User: The target is a bacterial PIN domain-containing protein.

Target sequence: MKSKSQRIILDTNLWISFLISKNYAQLDEIIFERKCTLIFSEELLNEFLEVIKRPKLRRFFSQEDTENLIETIEEYAEFIDVSSNVEICRDEKDNFLLSLSKDSNADFLLTGDQDLLVLEKFEKTNILKISQFLATQ

Starting minibinder sequence: SLREFAESILEEAGGNAAEGGYALLNAYLELADEIDEEDEDEAARRFRQAIDLFNEIVEEQQQ

The predicted pose of the binder on its target:
Amino acid sequence: MKSKSQRIILDTNLWISFLISKNYAQLDEIIFERKCTLIFSEELLNEFLEVIKRPKLRRFFSQEDTENLIETIEEYAEFIDVSSNVEICRDEKDNFLLSLSKDSNADFLLTGDQDLLVLEKFEKTNILKISQFLATQ
Amino acid sequence: SLREFAESILEEAGGNAAEGGYALLNAYLELADEIDEEDEDEAARRFRQAIDLFNEIVEEQQQ
């Protein structure tokens, strides 16, 4: 029997990049091979939806791929009500991710944002790139 | 060339398709903010071409 599932936050840019690259192998590994629990919130989902609905960008994202990705998020993600108000970073979006990490007891926050990466760890949460996370067993 | 651009994006991302895809999007958004509306359709066409080339490069690396 497996021990506790790892609790993973993926930042918005990673979710969008799956749509752009049309390569879901890394997401599939996290969900199905490693059986991680994805952590989301309504605010994070709304940020993702706002980006993909921008007029300049809409035609680059397949409606079918977008709908499938949203279904995957709704099926495999645990949605957290965020009440913390972390104020470590200059960017409010980064502070929200740290607040989500705290309130969800996230094990990992996967991001490419240098302002978050420089922290390396916030409370219980390790902050690293998706490539670094997947390089571990 | 556009292919060389797509290759450099993936190389900067260490061969990671997800990290490269977002970098490609950000490059397009920065370019689109700097150009006239008349040129936006051309920028969008070039971005589509860059996405297609990027995906070809990623697929080639997974053979």

Expert: All structures and binding effects discussed here come from computation rather than measurement.

User: Is the binder worse after p.Leu25Ile than the starting design is?

Expert: No, it is predicted to bind about the same, so the starting design stays. In binder helix 2, Leu25 rests against target Ile16, Ile20 and Leu57. Isoleucine keeps Ile16 and trades the others for target Asn13, while binder Ala44 loses target Phe60. This arrangement seems to tolerate either hydrophobic shape.

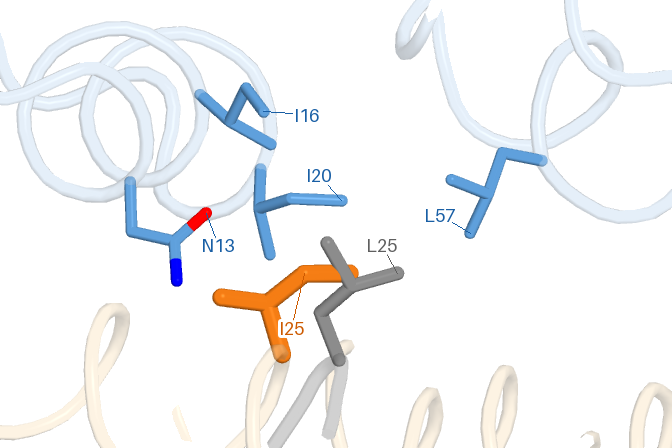
The edit p.Leu25Ile, with the old side chain gray, the new one orange, and target Asn13, Ile16, Ile20 and Leu57 blue. The close-ups each come from a single predicted structure, whose polar contacts are dashed; the text counts only contacts that most of the models share.

User: In short, what is the expected effect of p.Ala44Met on binding?

Expert: It is expected to diminish binding. Ala44, in binder helix 3, sits against target Phe60, and with methionine the binder has no reliably predicted placement. The longer side chain may not fit so close to the aromatic ring.

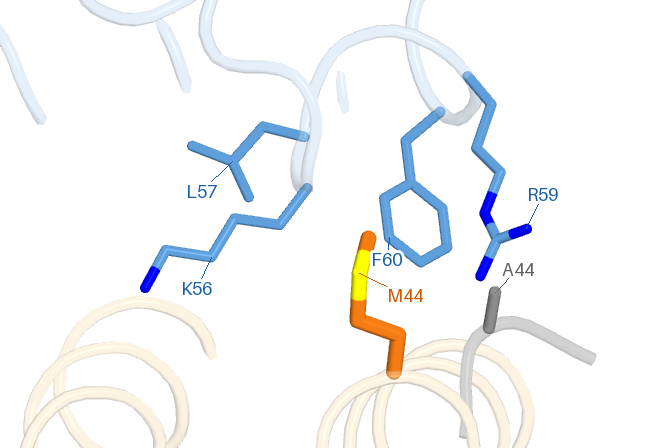
The edit p.Ala44Met, with target Lys56, Leu57, Arg59 and Phe60.

User: Is p.Ala44Pro a gain-of-affinity edit?

Expert: No, it reduces predicted affinity. Alanine's contact with target Phe60 again gives way to an uncertain binding arrangement. Proline lacks the backbone hydrogen that helices use for hydrogen bonding, so it may distort binder helix 3. Alanine stays.

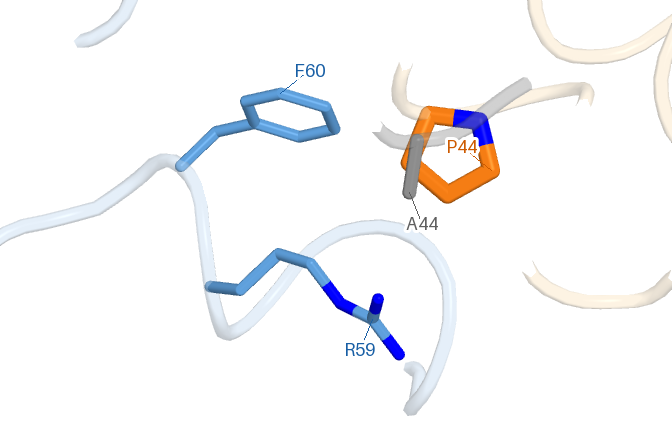
The edit p.Ala44Pro, with target Arg59 and Phe60.

User: What happens to affinity when p.Tyr22Glu is introduced?

Expert: Predicted affinity holds steady, and the edit is not kept. Both side chains touch target Asn13 from binder helix 2. Glutamate also puts a negative charge near target Asp11, and binder Arg48 loses its hydrogen bond to the backbone of target Arg59, yet neither change shows a clear net cost here.

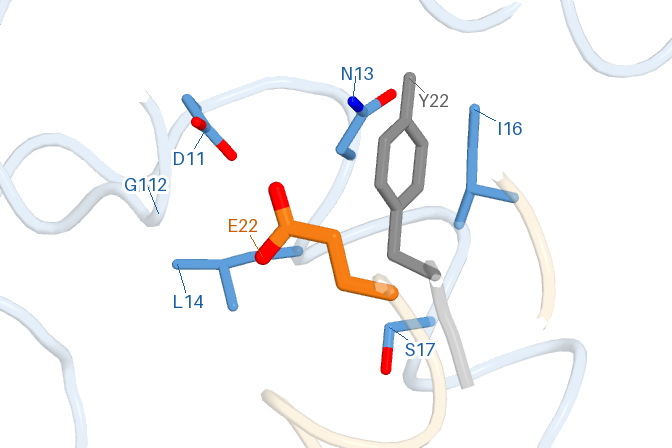
The edit p.Tyr22Glu, with target Asp11, Asn13, Leu14 and Gly112.

User: Does p.Glu19Phe make a worse binder than the best design so far?

Expert: Yes, it is predicted to bind worse. Glu19, in binder helix 2, lies against target Lys129 and Ile130 and hydrogen bonds to target Ser131. With phenylalanine, no dependable pose emerges. Its ring cannot make that hydrogen bond and probably suits this partly polar patch poorly.

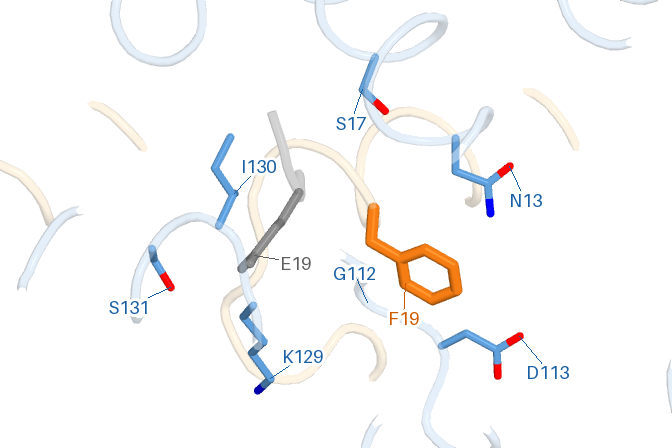
The edit p.Glu19Phe, with target Lys129, Ile130 and Ser131.

User: Briefly, what should p.Gly21His do to binding?

Expert: It is expected to enhance binding greatly, and this variant becomes the best design so far. Gly21, in binder helix 2, only grazes target Ser17 and Ile20, whereas histidine reaches target Ser21 and Asn23, plausibly filling space that glycine leaves empty.

Nearby contacts rearrange too. Binder Ala18 moves its backbone hydrogen bond from target Ser17 to Gln26 and settles against target Gln26 and Ile130. Binder Ala17 and Glu19 lose their contacts with target Asn23 and Ile130, respectively.

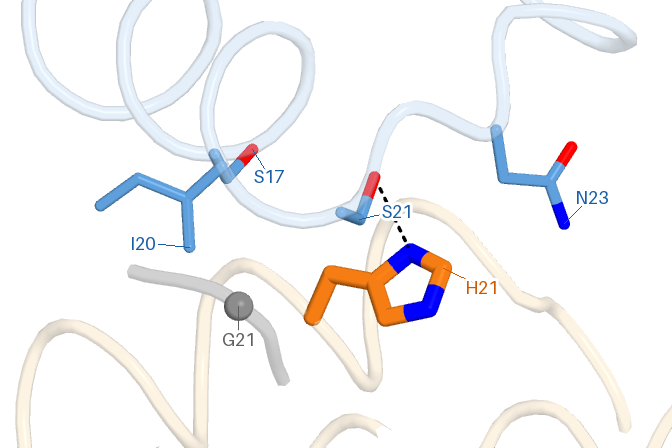
The edit p.Gly21His, with target Ser17, Ile20, Ser21 and Asn23.

User: Does p.Leu29Val bring a gain in affinity?

Expert: No, it lowers computed affinity. Leu29, in binder helix 2, presses against target Leu57, which the shorter valine scarcely reaches. Binder Tyr28 picks up contact with that leucine, but this apparently does not replace the lost hydrophobic packing.

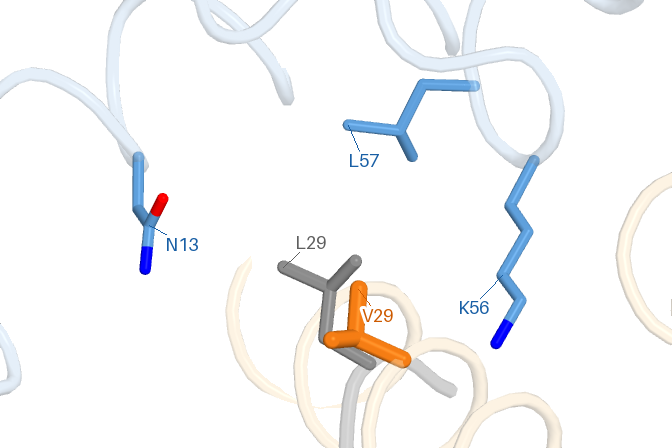
The edit p.Leu29Val, with target Asn13, Lys56 and Leu57.

User: How does affinity respond to p.Ala32Arg?

Expert: Predicted affinity falls. Both residues touch target Lys56 from binder helix 2, but arginine brings its own positive charge toward the lysine, a possible penalty. Binder Asn16 also loses a hydrogen bond to target Gln26, although binder Tyr28 and Ile51 gain contact with target Leu57 and Ile20, respectively.

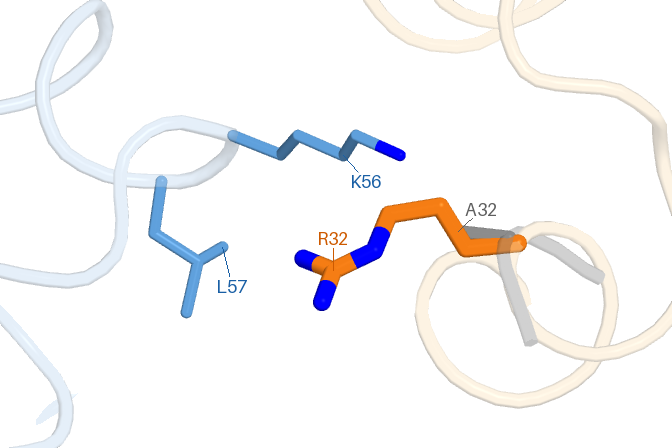
The edit p.Ala32Arg, with target Lys56 and Leu57.

User: Is binding worse after p.Ile35Val than in the best design so far?

Expert: No, it is predicted to be better, and the edit is carried forward alongside p.Gly21His. Position 35 lies in a binder loop, where neither residue makes lasting contact with the target. Elsewhere, binder Asn16 loses its hydrogen bond to target Gln26, and binder Glu19 its salt bridge with target Lys129. The contacts do not explain this gain.

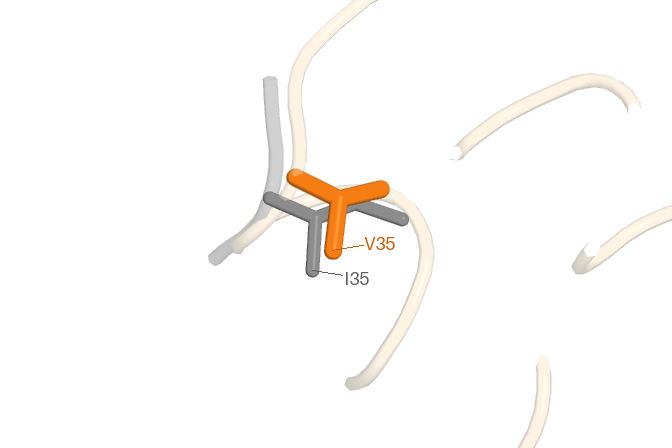
The edit p.Ile35Val, with no target residue near enough to draw.

User: What is the short answer on the expected effect of p.Ala17Gln?

Expert: It is expected to diminish binding sharply. Ala17, in binder helix 2, only brushes target Asn23 and Gln26. Glutamine hydrogen bonds to that asparagine, and the two interactions lost in the previous variant return. These gains leave the decline unexplained, and show that an added hydrogen bond need not improve a design.

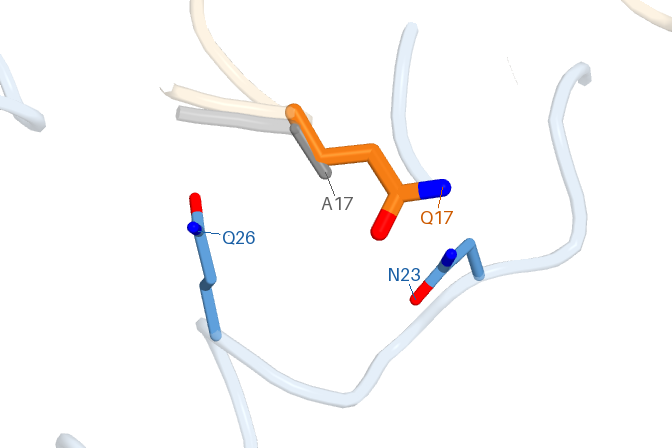
The edit p.Ala17Gln, with target Asn23 and Gln26.

User: Is p.Tyr22Glu a gain-of-affinity edit on the best design so far?

Expert: No, it greatly reduces predicted affinity. Binder Tyr22 now hydrogen bonds to target Asp11 and the backbone of target Gly112, and nestles against target Asn13, Leu14 and Gly112. Glutamate keeps the backbone bond and some packing, but replaces the Asp11 bond with neighboring negative charges. Binder Ala18 also loses packing against target Phe18 and Gln26, while target Lys56 trades binder Leu29 for Glu40.

The same edit is roughly neutral in the starting design, probably because tyrosine does less there.

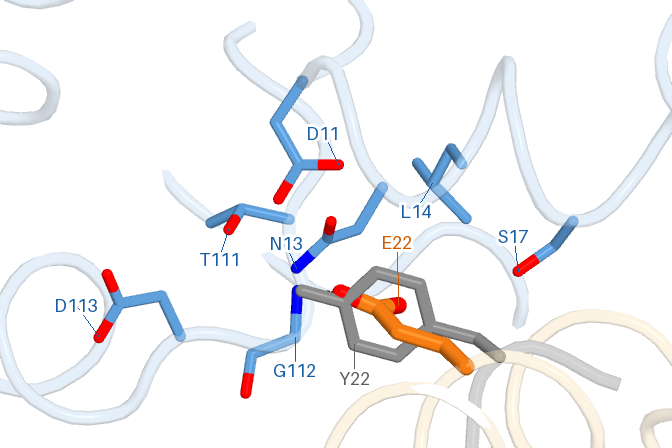
The edit p.Tyr22Glu, with target Asp11, Asn13, Leu14 and Gly112.

User: What happens to affinity with p.His21Ser?

Expert: Modelled affinity falls steeply. Binder His21 leans on target Ser21 and Asn23, while serine makes only glancing contact with target Ser17 and Ser21. Binder Glu19 also loses its hydrogen bond to the backbone of target Ser131. Like glycine, serine seems too small to span the gap.

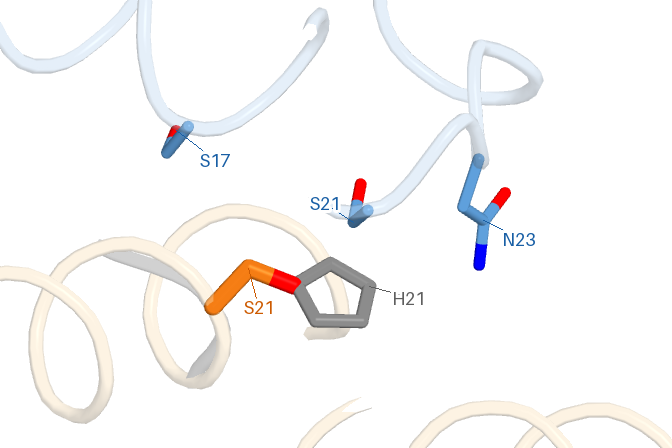
The edit p.His21Ser, with target Ser17, Ser21 and Asn23.

User: Is the p.Glu19Leu variant a worse binder than the best design so far?

Expert: Yes, it is predicted to bind far worse. Binder Glu19 contacts target Lys129, Ile130 and Ser131, hydrogen bonding to the serine's backbone. Leucine instead meets target Gly112, and the binder shifts. Binder Ala18 gives up target Phe18 and its hydrogen bond to Gln26, and binder Asn16 leaves target Ser131. New contacts with target Leu14 and Ser17 apparently cannot compensate. Together with the phenylalanine variant, this suggests that glutamate's polar end helps position the binder.

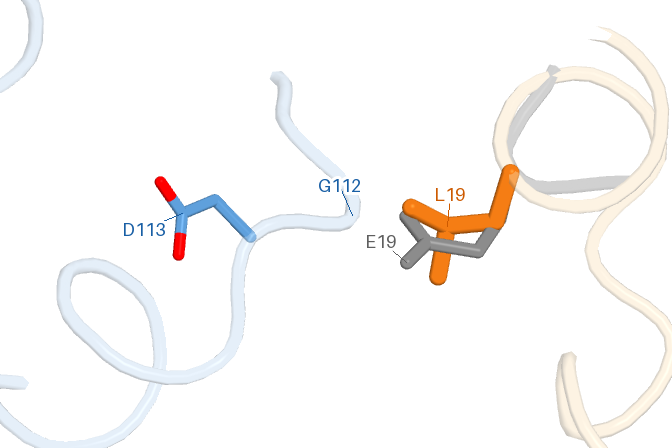
The edit p.Glu19Leu, with the old binder laid onto the new pose and target Gly112 and Asp113 drawn.

User: What effect is expected from p.Leu29Ile?

Expert: It is expected to diminish binding. Binder Leu29 touches target Lys56 and Leu57, but isoleucine retains only Leu57. The decline comes despite binder Asn16 regaining its hydrogen bond to target Gln26, and binder Glu19 its salt bridge with target Lys129. Isoleucine and valine both branch next to the backbone, so leucine's more distant branch may fit better.

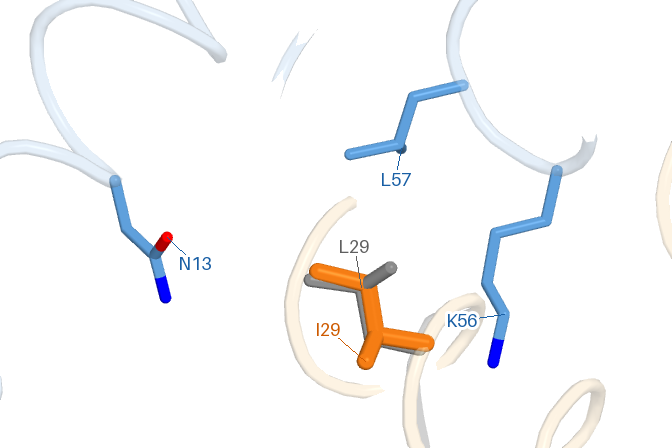
The edit p.Leu29Ile, with target Asn13, Lys56 and Leu57.

User: Does p.Asp41Glu increase affinity?

Expert: No, predicted affinity is essentially unchanged, and aspartate stays. Either acid forms a salt bridge from binder helix 3 to target Arg59, whose long, flexible side chain can presumably accommodate both lengths.

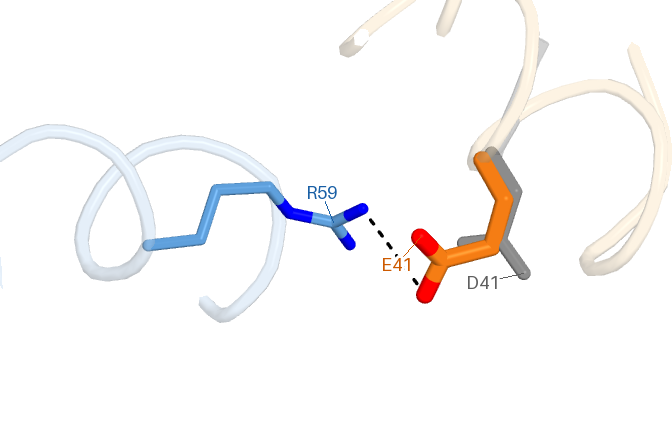
The edit p.Asp41Glu, with target Arg59.

User: What happens to affinity when p.Leu25Ile goes into the best design so far?

Expert: Computed affinity falls sharply. Binder Leu25 now rests on target Asn13, Ile16 and Ser17, and isoleucine swaps Asn13 for target Ile20. Binder Ala18 loses its hold on target Phe18 and Gln26, though binder Asn16 gains a hydrogen bond to the latter. The starting design tolerates this edit, so the rearranged interface seems more sensitive to side chain shape.

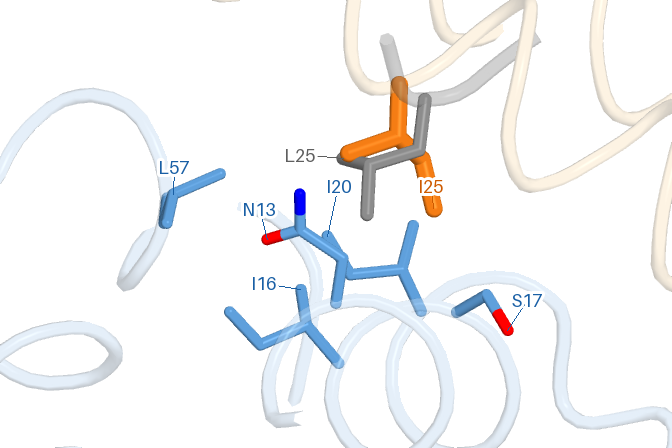
The edit p.Leu25Ile, with target Asn13, Ile16, Ser17 and Ile20.

User: Does p.His21Gln leave the binder worse than the best design so far?

Expert: No, it is predicted to bind better, and the edit is kept. Binder His21 contacts target Ser21 and Asn23, whereas glutamine lies against target Ser17 and Ser21 and hydrogen bonds to the latter. Its flexible side chain probably supplies the reach that glycine and serine lack, with an amide well placed for this polar surface.

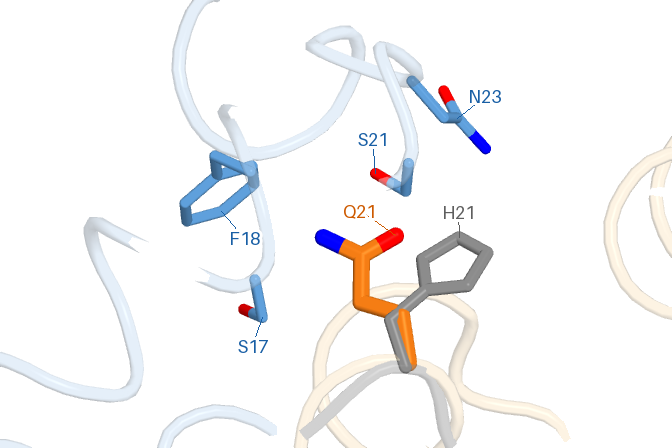
The edit p.His21Gln, with target Ser17, Phe18, Ser21 and Asn23.

User: Which design is best overall?

Expert: It is that last variant, which differs from the start by p.Gly21Gln and p.Ile35Val. It is predicted to bind far better than the starting design, and its interface is modelled with confidence.

Final sequence: SLREFAESILEEAGGNAAEGQYALLNAYLELADEVDEEDEDEAARRFRQAIDLFNEIVEEQQQ

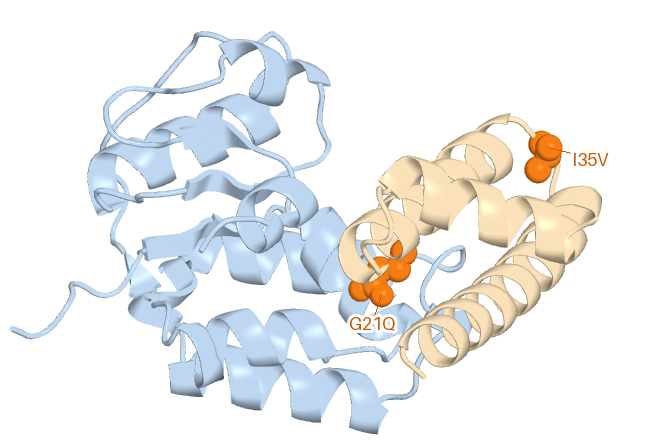
The whole final complex, with the target pale blue, the binder pale orange, and the side chains from p.Gly21Gln and p.Ile35Val as orange spheres.

User: What does this target want from a binder?

Expert: The predictions favor well-placed polar groups along binder helix 2: glutamate at 19 for target Lys129 to Ser131, glutamine at 21 for target Ser17 and Ser21, and tyrosine at 22 for target Asp11 and Gly112. Binder Ala18 sits against target Phe18 and Gln26, contacts that several much poorer variants lose. Further along, leucines at binder positions 25 and 29 suit target Ile16 and Leu57, respectively.

In binder helix 3, either acid at 41 pairs with target Arg59, and a small alanine at 44 fits against target Phe60. Binder Tyr28 and Phe47 also meet that ring, and binder Asp33 and Glu40 pair with target Lys56, though no variant tests those positions. Valine at binder position 35 is favored for reasons the contacts do not reveal.

In the binder, the predictions argue against leucine or phenylalanine at 19, very small residues at 21, valine or isoleucine at 29, proline at 44, and the larger side chains tried at 17, 32 and 44. They also disfavor glutamate at 22 and isoleucine at 25 in the improved interface, even though the starting design tolerates each.